Antibody Fv Design Against a HicB-like Antitoxin Domain-Containing Protein

Target, the HicB-like antitoxin of toxin-antitoxin system domain-containing protein: MKITAVVKKGEKQYVALCPELDVVSQGYTVKEAVANLKEACELYLEDEDAEIPAATAVIKTLEIPFNYVKTACAVGA

Starting Fv, numbered sequentially along each chain: VH: QVQLQQSGGGLVQPGGSMKIFCAASGFNFGRFPMDWVRQSPEKGLEWVAEINNKLNNYETYYAESVKGRFTITRDDSKSRMSLQMNSLRAEDTGIYYCSGRRDGKDYWGQGTTVTVSS VL: DIQLTQTPLSLPVSLGDQASISCRSSQSLEVFPGYSMLHWYLQKPGQSPKLLIYKAKRRASGVPDRFSGSGSGTDFTLKISSVEAEDLGVYFCSQTLGRRTFGGGTKLEIK

Co-folded model of the target and the binder:
């Protein structure tokens, strides 16, 4: 089974989320956070009440215009 | 059936030592980080110490108030955790709970009373 | 350390009433949108705490649906839609974003 890990850095630790299983874990490195997440997901799936995801997540990266508003004001055309 | 069975505790004089225990059954103890949380009327619920699982190299962490005096250990082959408490003070008095937690799973022992008094 | 402040300290109710308990954190507990590391426990007299709600909104296994959690970031609420006698005891919030800390507790008791 394939599942998704979304990782970001918190204040002291990285936080990893599996959106398909609604599971969160933390770690001091990205590798630690992902390893902890994998183990937590495996333990979740051992539960008789565990909900099995119908579909996997699709990850997309979007480029959003942000600087053009600041550039328009700052450059002074 | 998940169970965390605690033992040890009792009365001890200031400066004394005591060891308390937590025995687990009915869940995969070796995969759980484990901690001790104590409870007193003055401070309420207060985290004391944590020992991580094998995946995280059994790393230990301590509350500043107990650092250097308390030692948390675990033996996964026996599904047991213990807390060695040295140089005990009156403010260490309370009910000590062992606890194991993962996302959505949170197990507690029945509590062990530790009384530090002359 | 992250401080948690609960209100009220005591909440007298009649059976069947709705009850509402507040927990405020000294800093945001939100790690992702919709994911706050804030949990609710019930401690009945002579017993250890038991998990009711985790990550602010998720009911633990076996917890009746009359219990619900809401809030994100710094302000959180536990609601009991219709209080039953078995719900009496002390409620604690707790956070796991940093070193585990607990709120001071709210005693739910009969008027």
């Amino acid at each position: 089974m394939k599942i998704t890990a979304v990782v970001k850095k918190g204040e002291k630790q990285y936080v990893a989320l599996c959106p398909e299983l609604d599971v969160v874990s933390q770690g001091y490195t990205v590798k630690e956070a992902v390893a902890n997440l994998k183990e937590a997901c495996e333990l979740y799936l051992e539960d008789e009440d565990a909900e099995i995801p119908a579909a996997t997540a699709v990850i997309k990266t979007l480029e959003i215009p942000f600087n053009y508003v600041k550039t328009a004001c700052a450059v002074g055309a | 059936q998940v169970q965390l069975q605690q033992s040890g505790g009792g009365l001890v004089q200031p400066g004394g030592s005591m060891k308390i225990f937590c025995a687990a059954s009915g869940f995969n103890f070796g995969r759980f980080p484990m901690d001790w949380v104590r409870q007193s009327p003055e401070k309420g619920l207060e985290w004391v110490a944590e020992i991580n699982n094998k995946l995280n190299n059994y790393e230990t962490y301590y509350a500043e108030s107990v650092k250097g005096r308390f030692t948390i250990t675990r033996d996964d082959s026996k599904s047991r955790m213990s807390l060695q408490m040295n140089s005990l003070r009156a403010e260490d008095t309370g009910i000590y709970y062992c606890s194991g937690r993962r996302d959505g799973k949170d197990y507690w022992g029945q509590g062990t009373t530790v009384t530090v008094s002359s | 350390d992250i401080q948690l402040t609960q209100t009220p300290l005591s909440l007298p109710v009649s059976l069947g009433d709705q009850a509402s308990i507040s927990c405020r954190s000294s800093q945001s507990l939100e790690v992702f949108p919709g994911y706050s590391m804030l949990h609710w426990y019930l401690q009945k007299p002579g017993q250890s705490p038991k998990l009711l709600i985790y990550k602010a909104k998720r009911r633990a296994s076996g917890v009746p649906d009359r219990f619900s959690g809401s809030g994100s970031g710094t302000d959180f609420t536990l609601k009991i839609s219709s209080v039953e006698a078995e719900d009496l005891g002390v409620y604690f919030c707790s956070q796991t974003l940093g070193r585990r800390t607990f709120g001071g507790g709210t005693k739910l008791e009969i008027k």

Every structure here is modelled, and every effect on binding comes from a computed interface score rather than an experiment.

1. Q: What does light-chain Tyr35→Ser do in CDR-L1? A: The predicted effect is negative, so the starting design remains the reference. Tyrosine lies against the target's strand residues Leu17, Asp22 and Val24 and hydrogen-bonds to Asp22. Serine only grazes the latter two, apparently too short to use its hydroxyl.

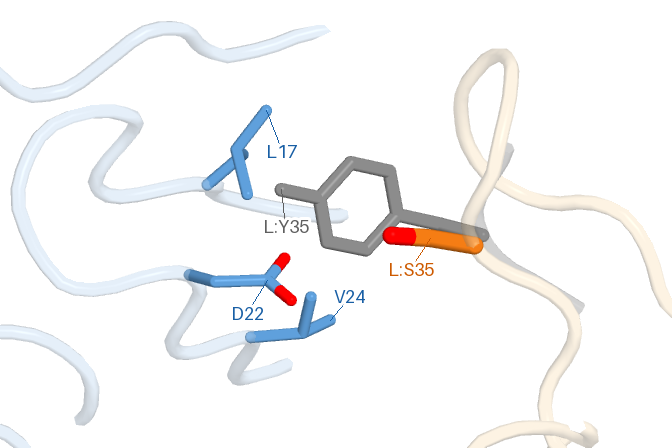
Light-chain Tyr35→Ser, with the old side chain gray, the new one orange, and target Leu17, Asp22 and Val24 blue. Each close-up shows one of several predicted models, with close polar atoms joined by dashes; the description keeps to bonds found in a majority of the models.

2. Q: How does heavy-chain Asn53→Lys fare in CDR-H2? A: It ranks higher and becomes the reference. Asparagine hydrogen-bonds to Glu39 on the target's helix. Lysine rests against that glutamate, forms a salt bridge with it and hydrogen-bonds to target Asn36. A long, positive side chain seems to suit this acidic surface, although heavy-chain Arg102 gives up its own bridge to Glu39.

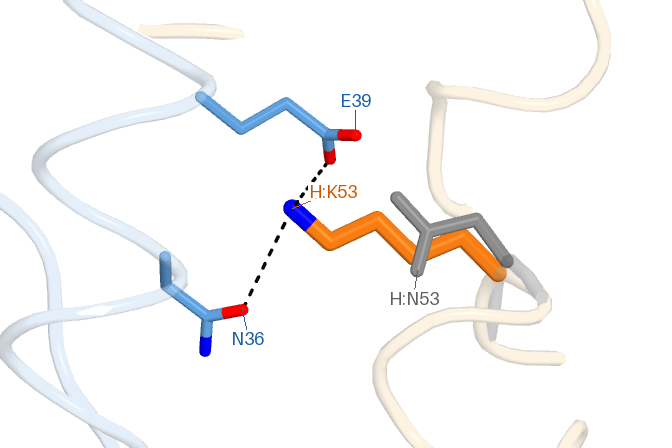
Heavy-chain Asn53→Lys beside target Asn36 and Glu39.

3. Q: What happens with light-chain Tyr35→Leu? A: The variant is inferior by the score. Leucine keeps the nonpolar contacts with target Leu17 and Val24 but loses those with Asp22, including the hydrogen bond. Hydrophobic bulk alone appears insufficient here.

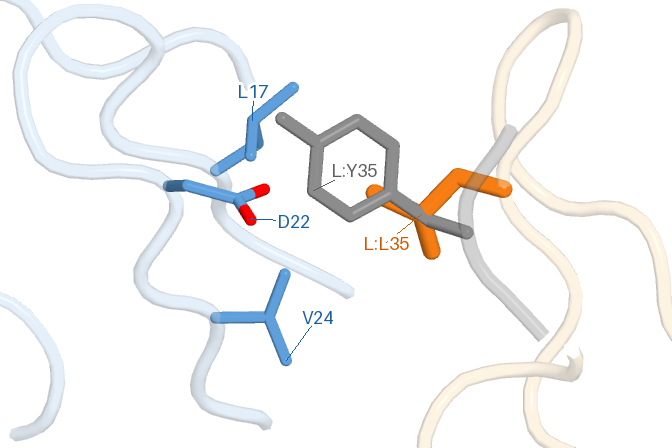
Light-chain Tyr35→Leu beside target Leu17, Asp22 and Val24.

4. Q: What comes of heavy-chain Leu55→Phe + light-chain Phe32→Lys? A: The predicted effect is strongly negative, and the complex cannot be modelled reliably. In the reference, Leu55 of CDR-H2 touches target Ala35 and Glu39, while Phe32 of CDR-L1 covers target Val6, Lys8, Val15 and Leu17. A positive charge on that largely nonpolar patch is plausibly costly, but the two mutations cannot be separated.

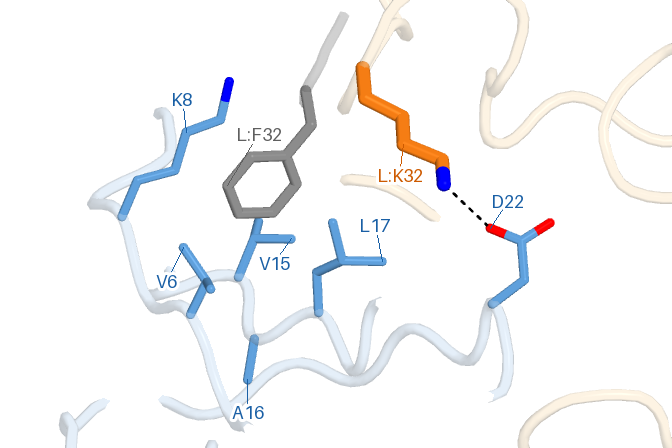
Light-chain Phe32→Lys near target Val6, Lys8, Val15 and Leu17.

5. Q: Where does light-chain Leu97→Phe, in CDR-L3, rank? A: Lower than the reference. Both residues hydrogen-bond to target Gln26 through their backbone, and the ring adds no contact of its own. The contacts do not explain the decline.

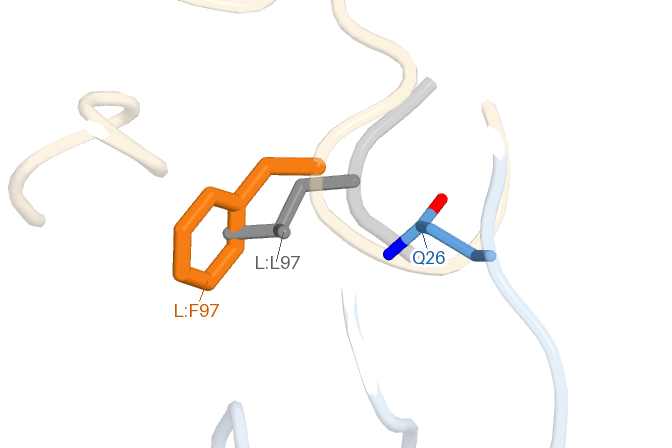
Light-chain Leu97→Phe beside target Gln26.

6. Q: How does light-chain Phe32→Val + Leu97→Tyr compare? A: It ranks far lower. Valine still meets target Lys8 and Val15 but misses Val6 and Leu17, and neighbouring light-chain Val31 loses its backbone hydrogen bond to Lys8. Tyrosine merely brushes target Glu11 and Gln26, without the earlier bond to Gln26. Either mutation could contribute.

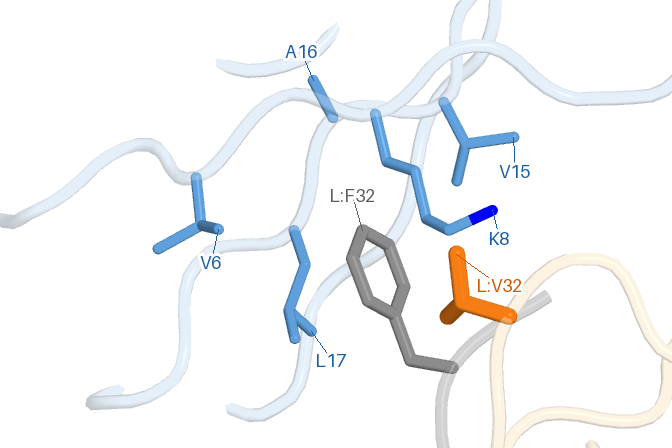
Light-chain Phe32→Val near target Val6, Lys8, Val15 and Leu17.

7. Q: What is the effect of light-chain Phe32→Tyr? A: The predicted effect is negative. Tyrosine covers the same patch and adds hydrogen bonds to the backbone of target Val6 and Lys8, while heavy-chain Asp103 loses its bond to the backbone of target Val24. That loss, or the cost of burying a hydroxyl, may outweigh the additions.

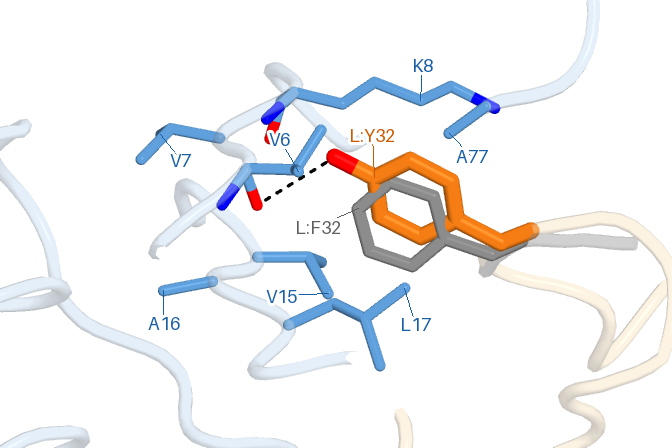
Light-chain Phe32→Tyr near target Val6, Lys8, Val15 and Leu17.

8. Q: What follows from heavy-chain Arg31→Lys + Asn52→Arg? A: The pair is superior by the score and is carried forward. In CDR-H1, Lys31 stays against target Glu39 and Leu43 but lacks arginine's salt bridges to Glu39, Glu42 and Glu46 in this model. In CDR-H2, Asn52 has no stable contact, whereas Arg52 lies against target Tyr28 and pairs with Glu32. Heavy-chain Tyr61 also meets Tyr28. The reach and charge of Arg52 offer a plausible explanation, though neither mutation is tested alone.

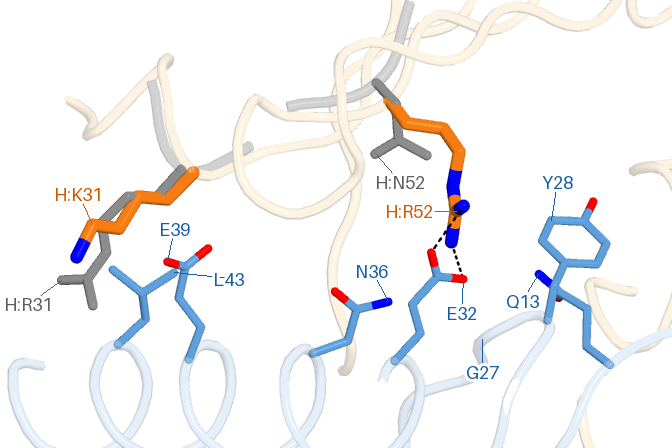
Heavy-chain Arg31→Lys + Asn52→Arg near target Tyr28, Glu32, Glu39 and Leu43.

9. Q: What about heavy-chain Gly30→Ser + Arg102→Glu? A: The predicted effect is positive, making this the reference. Position 30 in CDR-H1 has no lasting target contact before or after. In CDR-H3, Glu102 gives up arginine's salt bridge to target Asp47, keeps Leu43 and adds Ala40. Heavy-chain Phe32 and Lys105 also settle against Leu43. Closer packing on the helix may explain the gain, but credit belongs to the pair.

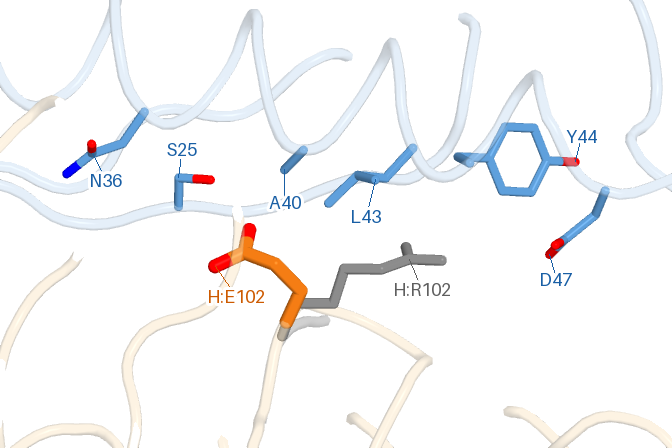
Heavy-chain Arg102→Glu near target Ala40, Leu43 and Asp47.

10. Q: How does heavy-chain Asn28→Ser perform in CDR-H1? A: It ranks about level, and the reference stays. Asparagine has no consistent contact, and serine only skims target Leu43 and Glu46, suggesting a peripheral position. Elsewhere, light-chain Lys55 gains a salt bridge to target Asp22, while heavy-chain Lys31 loses one that it makes to target Glu39 in the current reference.

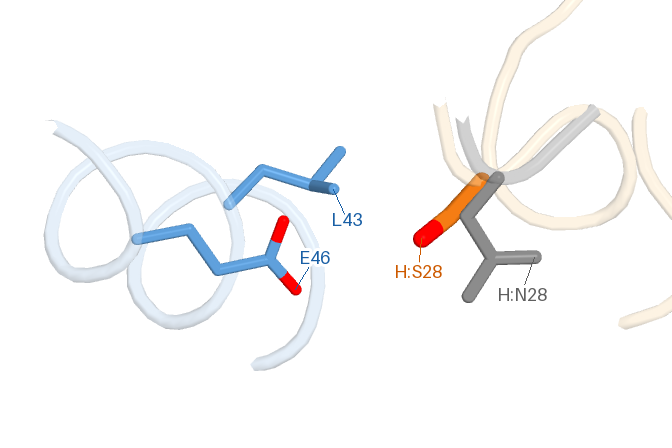
Heavy-chain Asn28→Ser near target Leu43 and Glu46.

11. Q: What results from heavy-chain Phe32→Val + Glu102→Asn? A: This variant is inferior by the score. Valine hardly reaches target Leu43, where the CDR-H1 phenylalanine rests, and heavy-chain Lys105 also loses contact with that leucine. Asn102 retains target Ala40 and Leu43 and adds a hydrogen bond to the Ala40 backbone. Thinner coverage of Leu43 is a possible cause.

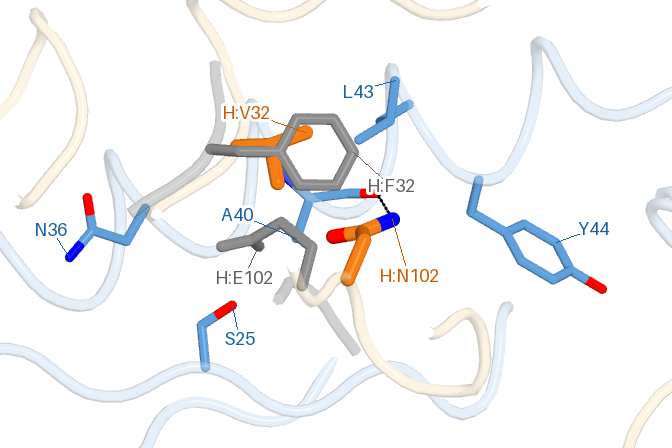
Heavy-chain Phe32→Val + Glu102→Asn near target Ala40 and Leu43.

12. Q: How does heavy-chain Leu55→Val + light-chain Phe32→Ile fare? A: It ranks lower. Valine keeps target Glu39 but loses Ala35. Isoleucine keeps target Val15 and Leu17 but loses Val6 and Lys8, and the backbone bond from light-chain Val31 to Lys8 disappears. Both replacements remain hydrophobic but cover less surface, so either may be responsible.

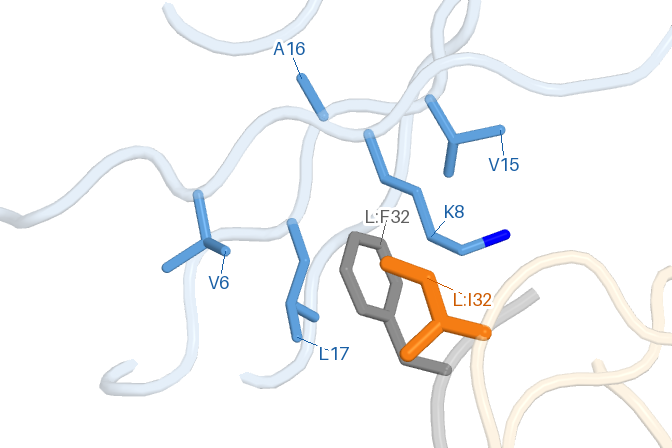
Light-chain Phe32→Ile near target Val6, Lys8, Val15 and Leu17.

13. Q: What does heavy-chain Arg52→Thr + Asp103→Ser do? A: It is far inferior by the score. Threonine loses arginine's contacts with target Tyr28 and Glu32. In CDR-H3, Asp103 touches target Val23 and hydrogen-bonds to the Val24 backbone, whereas serine contacts the helix instead, at Tyr44 and the Ala40 backbone. These substitute contacts seem a poor exchange, although each mutation's share is unknown.

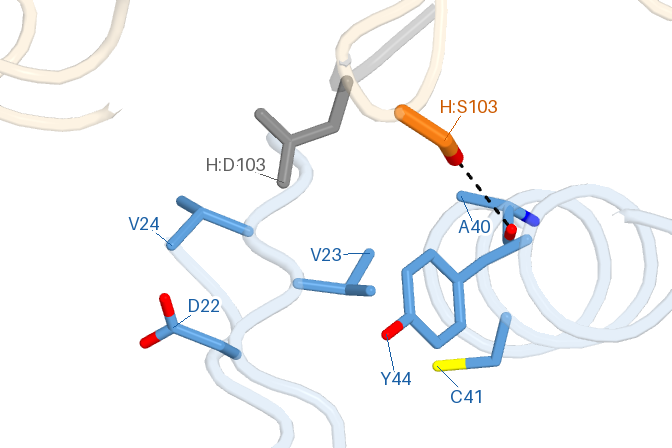
Heavy-chain Asp103→Ser near target Val23, Val24, Ala40 and Tyr44.

14. Q: What is predicted for heavy-chain Lys105→Ser + light-chain Tyr35→Gly? A: A large negative effect, with no trustworthy model of the complex. In the reference, Lys105 of CDR-H3 touches target Leu43 and forms a salt bridge with Asp47. Serine lacks that length and charge, and glycine has no side chain to cover target Leu17, Asp22 and Val24. The variant probably removes support from both chains at once.

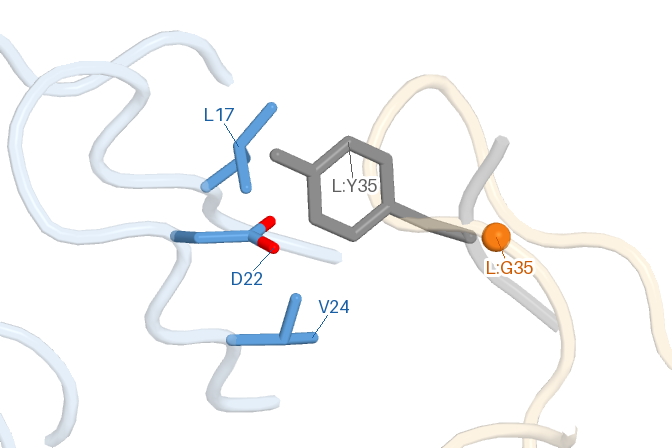
Light-chain Tyr35→Gly near target Leu17, Asp22 and Val24.

15. Q: Where does heavy-chain Glu59→Trp + light-chain Tyr35→Leu land? A: It ranks lower. Tryptophan removes a negative CDR-H2 charge close to target Glu32 but finds no stable contact. Leu35 again keeps target Leu17 and Val24 while losing Asp22. Since that mutation ranks lower alone in variant 3, it may account for the decline, leaving the value of Trp59 unresolved.

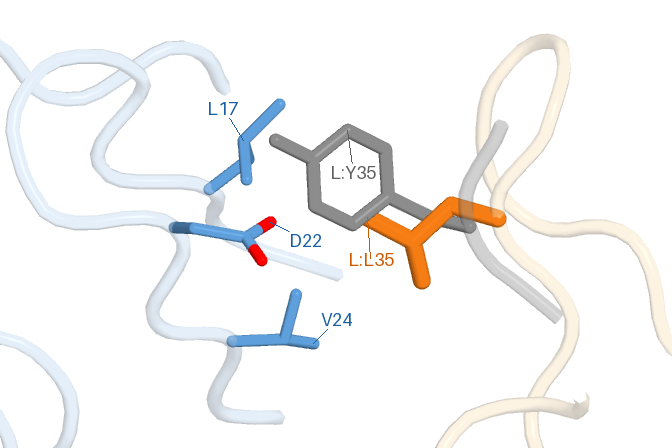
Light-chain Tyr35→Leu beside target Leu17, Asp22 and Val24.

16. Q: What does heavy-chain Leu55→Phe do alone? A: Its predicted effect is negative. The ring keeps target Ala35 but loses Glu39, and a new hydrogen bond from heavy-chain Asn56 to target Glu32 does not make up the difference. Leucine's shape seems to fit this stretch of helix better.

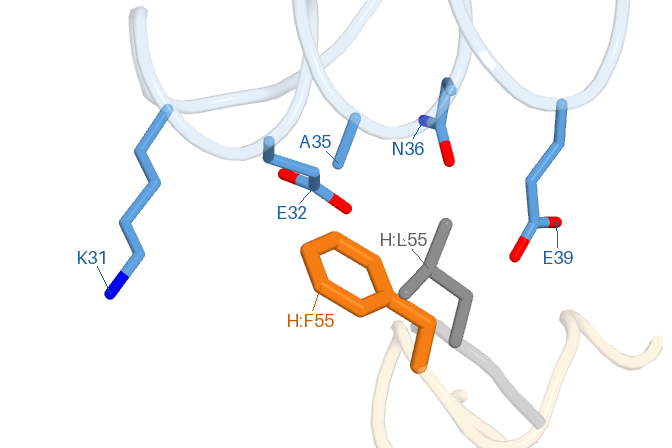
Heavy-chain Leu55→Phe near target Glu32, Ala35 and Glu39.

17. Q: And heavy-chain Glu102→Asn alone? A: The predicted effect is neutral, so Glu102 stays. Both side chains sit against target Ala40 and Leu43, suggesting that negative charge is unnecessary here. This also points to heavy-chain Phe32→Val as the likelier cause of the decline in variant 11.

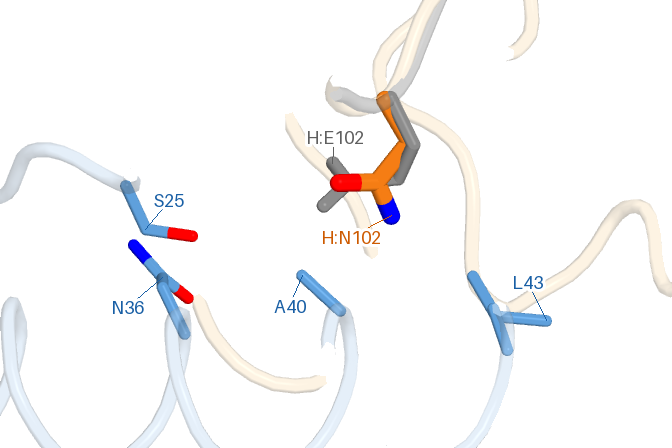
Heavy-chain Glu102→Asn beside target Ala40 and Leu43.

18. Q: How does light-chain Tyr35→Arg compare? A: It is inferior by the score. Arginine forms a salt bridge with target Asp22 and still touches Leu17, but loses Val24. Together with the serine and leucine variants, this suggests that the site favors both broad nonpolar coverage and a bond to Asp22, which tyrosine supplies together.

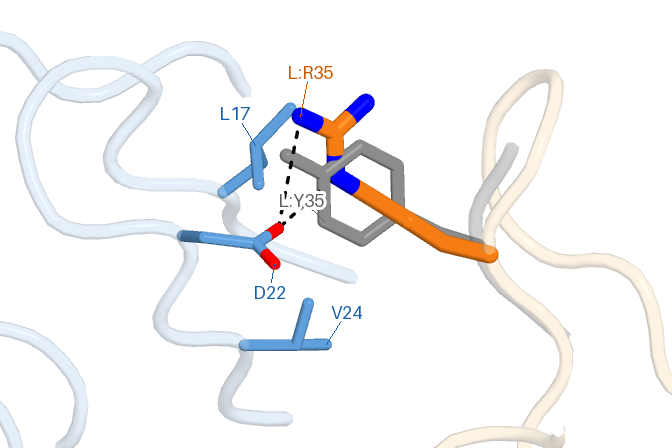
Light-chain Tyr35→Arg beside target Leu17, Asp22 and Val24.

The best design is variant 9, carrying heavy-chain Gly30→Ser + Arg31→Lys + Asn52→Arg + Asn53→Lys + Arg102→Glu and an unchanged light chain. It ranks far higher than the start, and its predicted interface is moderately confident.

Final sequence: VH: QVQLQQSGGGLVQPGGSMKIFCAASGFNFSKFPMDWVRQSPEKGLEWVAEIRKKLNNYETYYAESVKGRFTITRDDSKSRMSLQMNSLRAEDTGIYYCSGREDGKDYWGQGTTVTVSS VL: DIQLTQTPLSLPVSLGDQASISCRSSQSLEVFPGYSMLHWYLQKPGQSPKLLIYKAKRRASGVPDRFSGSGSGTDFTLKISSVEAEDLGVYFCSQTLGRRTFGGGTKLEIK

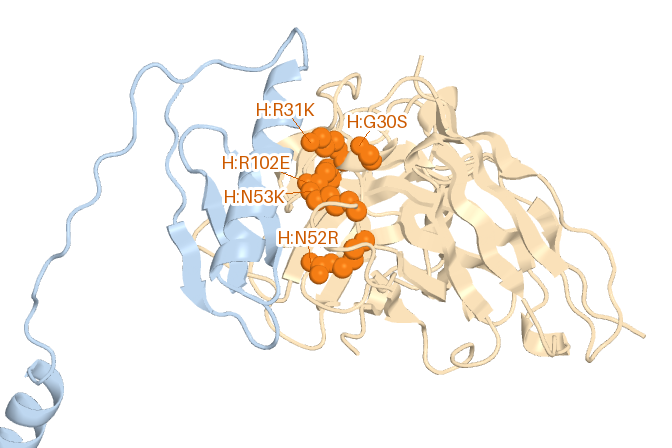
The whole final complex, with the target pale blue, the binder pale orange and side chains that differ from the start as orange spheres.

On the target's helix, the predictions favor long, positive side chains facing the glutamates: heavy-chain Lys53 at Glu39 and, with less direct evidence, Arg52 at Glu32. They also favor nonpolar cover from heavy-chain Leu55 at target Ala35 and Glu39, and probably heavy-chain Phe32 at target Leu43. Heavy-chain position 102 accepts glutamate or asparagine. Heavy-chain Asp103 at the target's Val24 backbone and Lys105 at target Asp47 look worth keeping, though neither is changed alone.

On the target's strands, the predictions favor light-chain Phe32 across Val6, Lys8, Val15 and Leu17, and light-chain Tyr35 across Leu17, Asp22 and Val24. They argue against shrinking or charging these aromatic residues, adding a hydroxyl to light-chain Phe32, or placing rings at heavy-chain 55 or light-chain 97.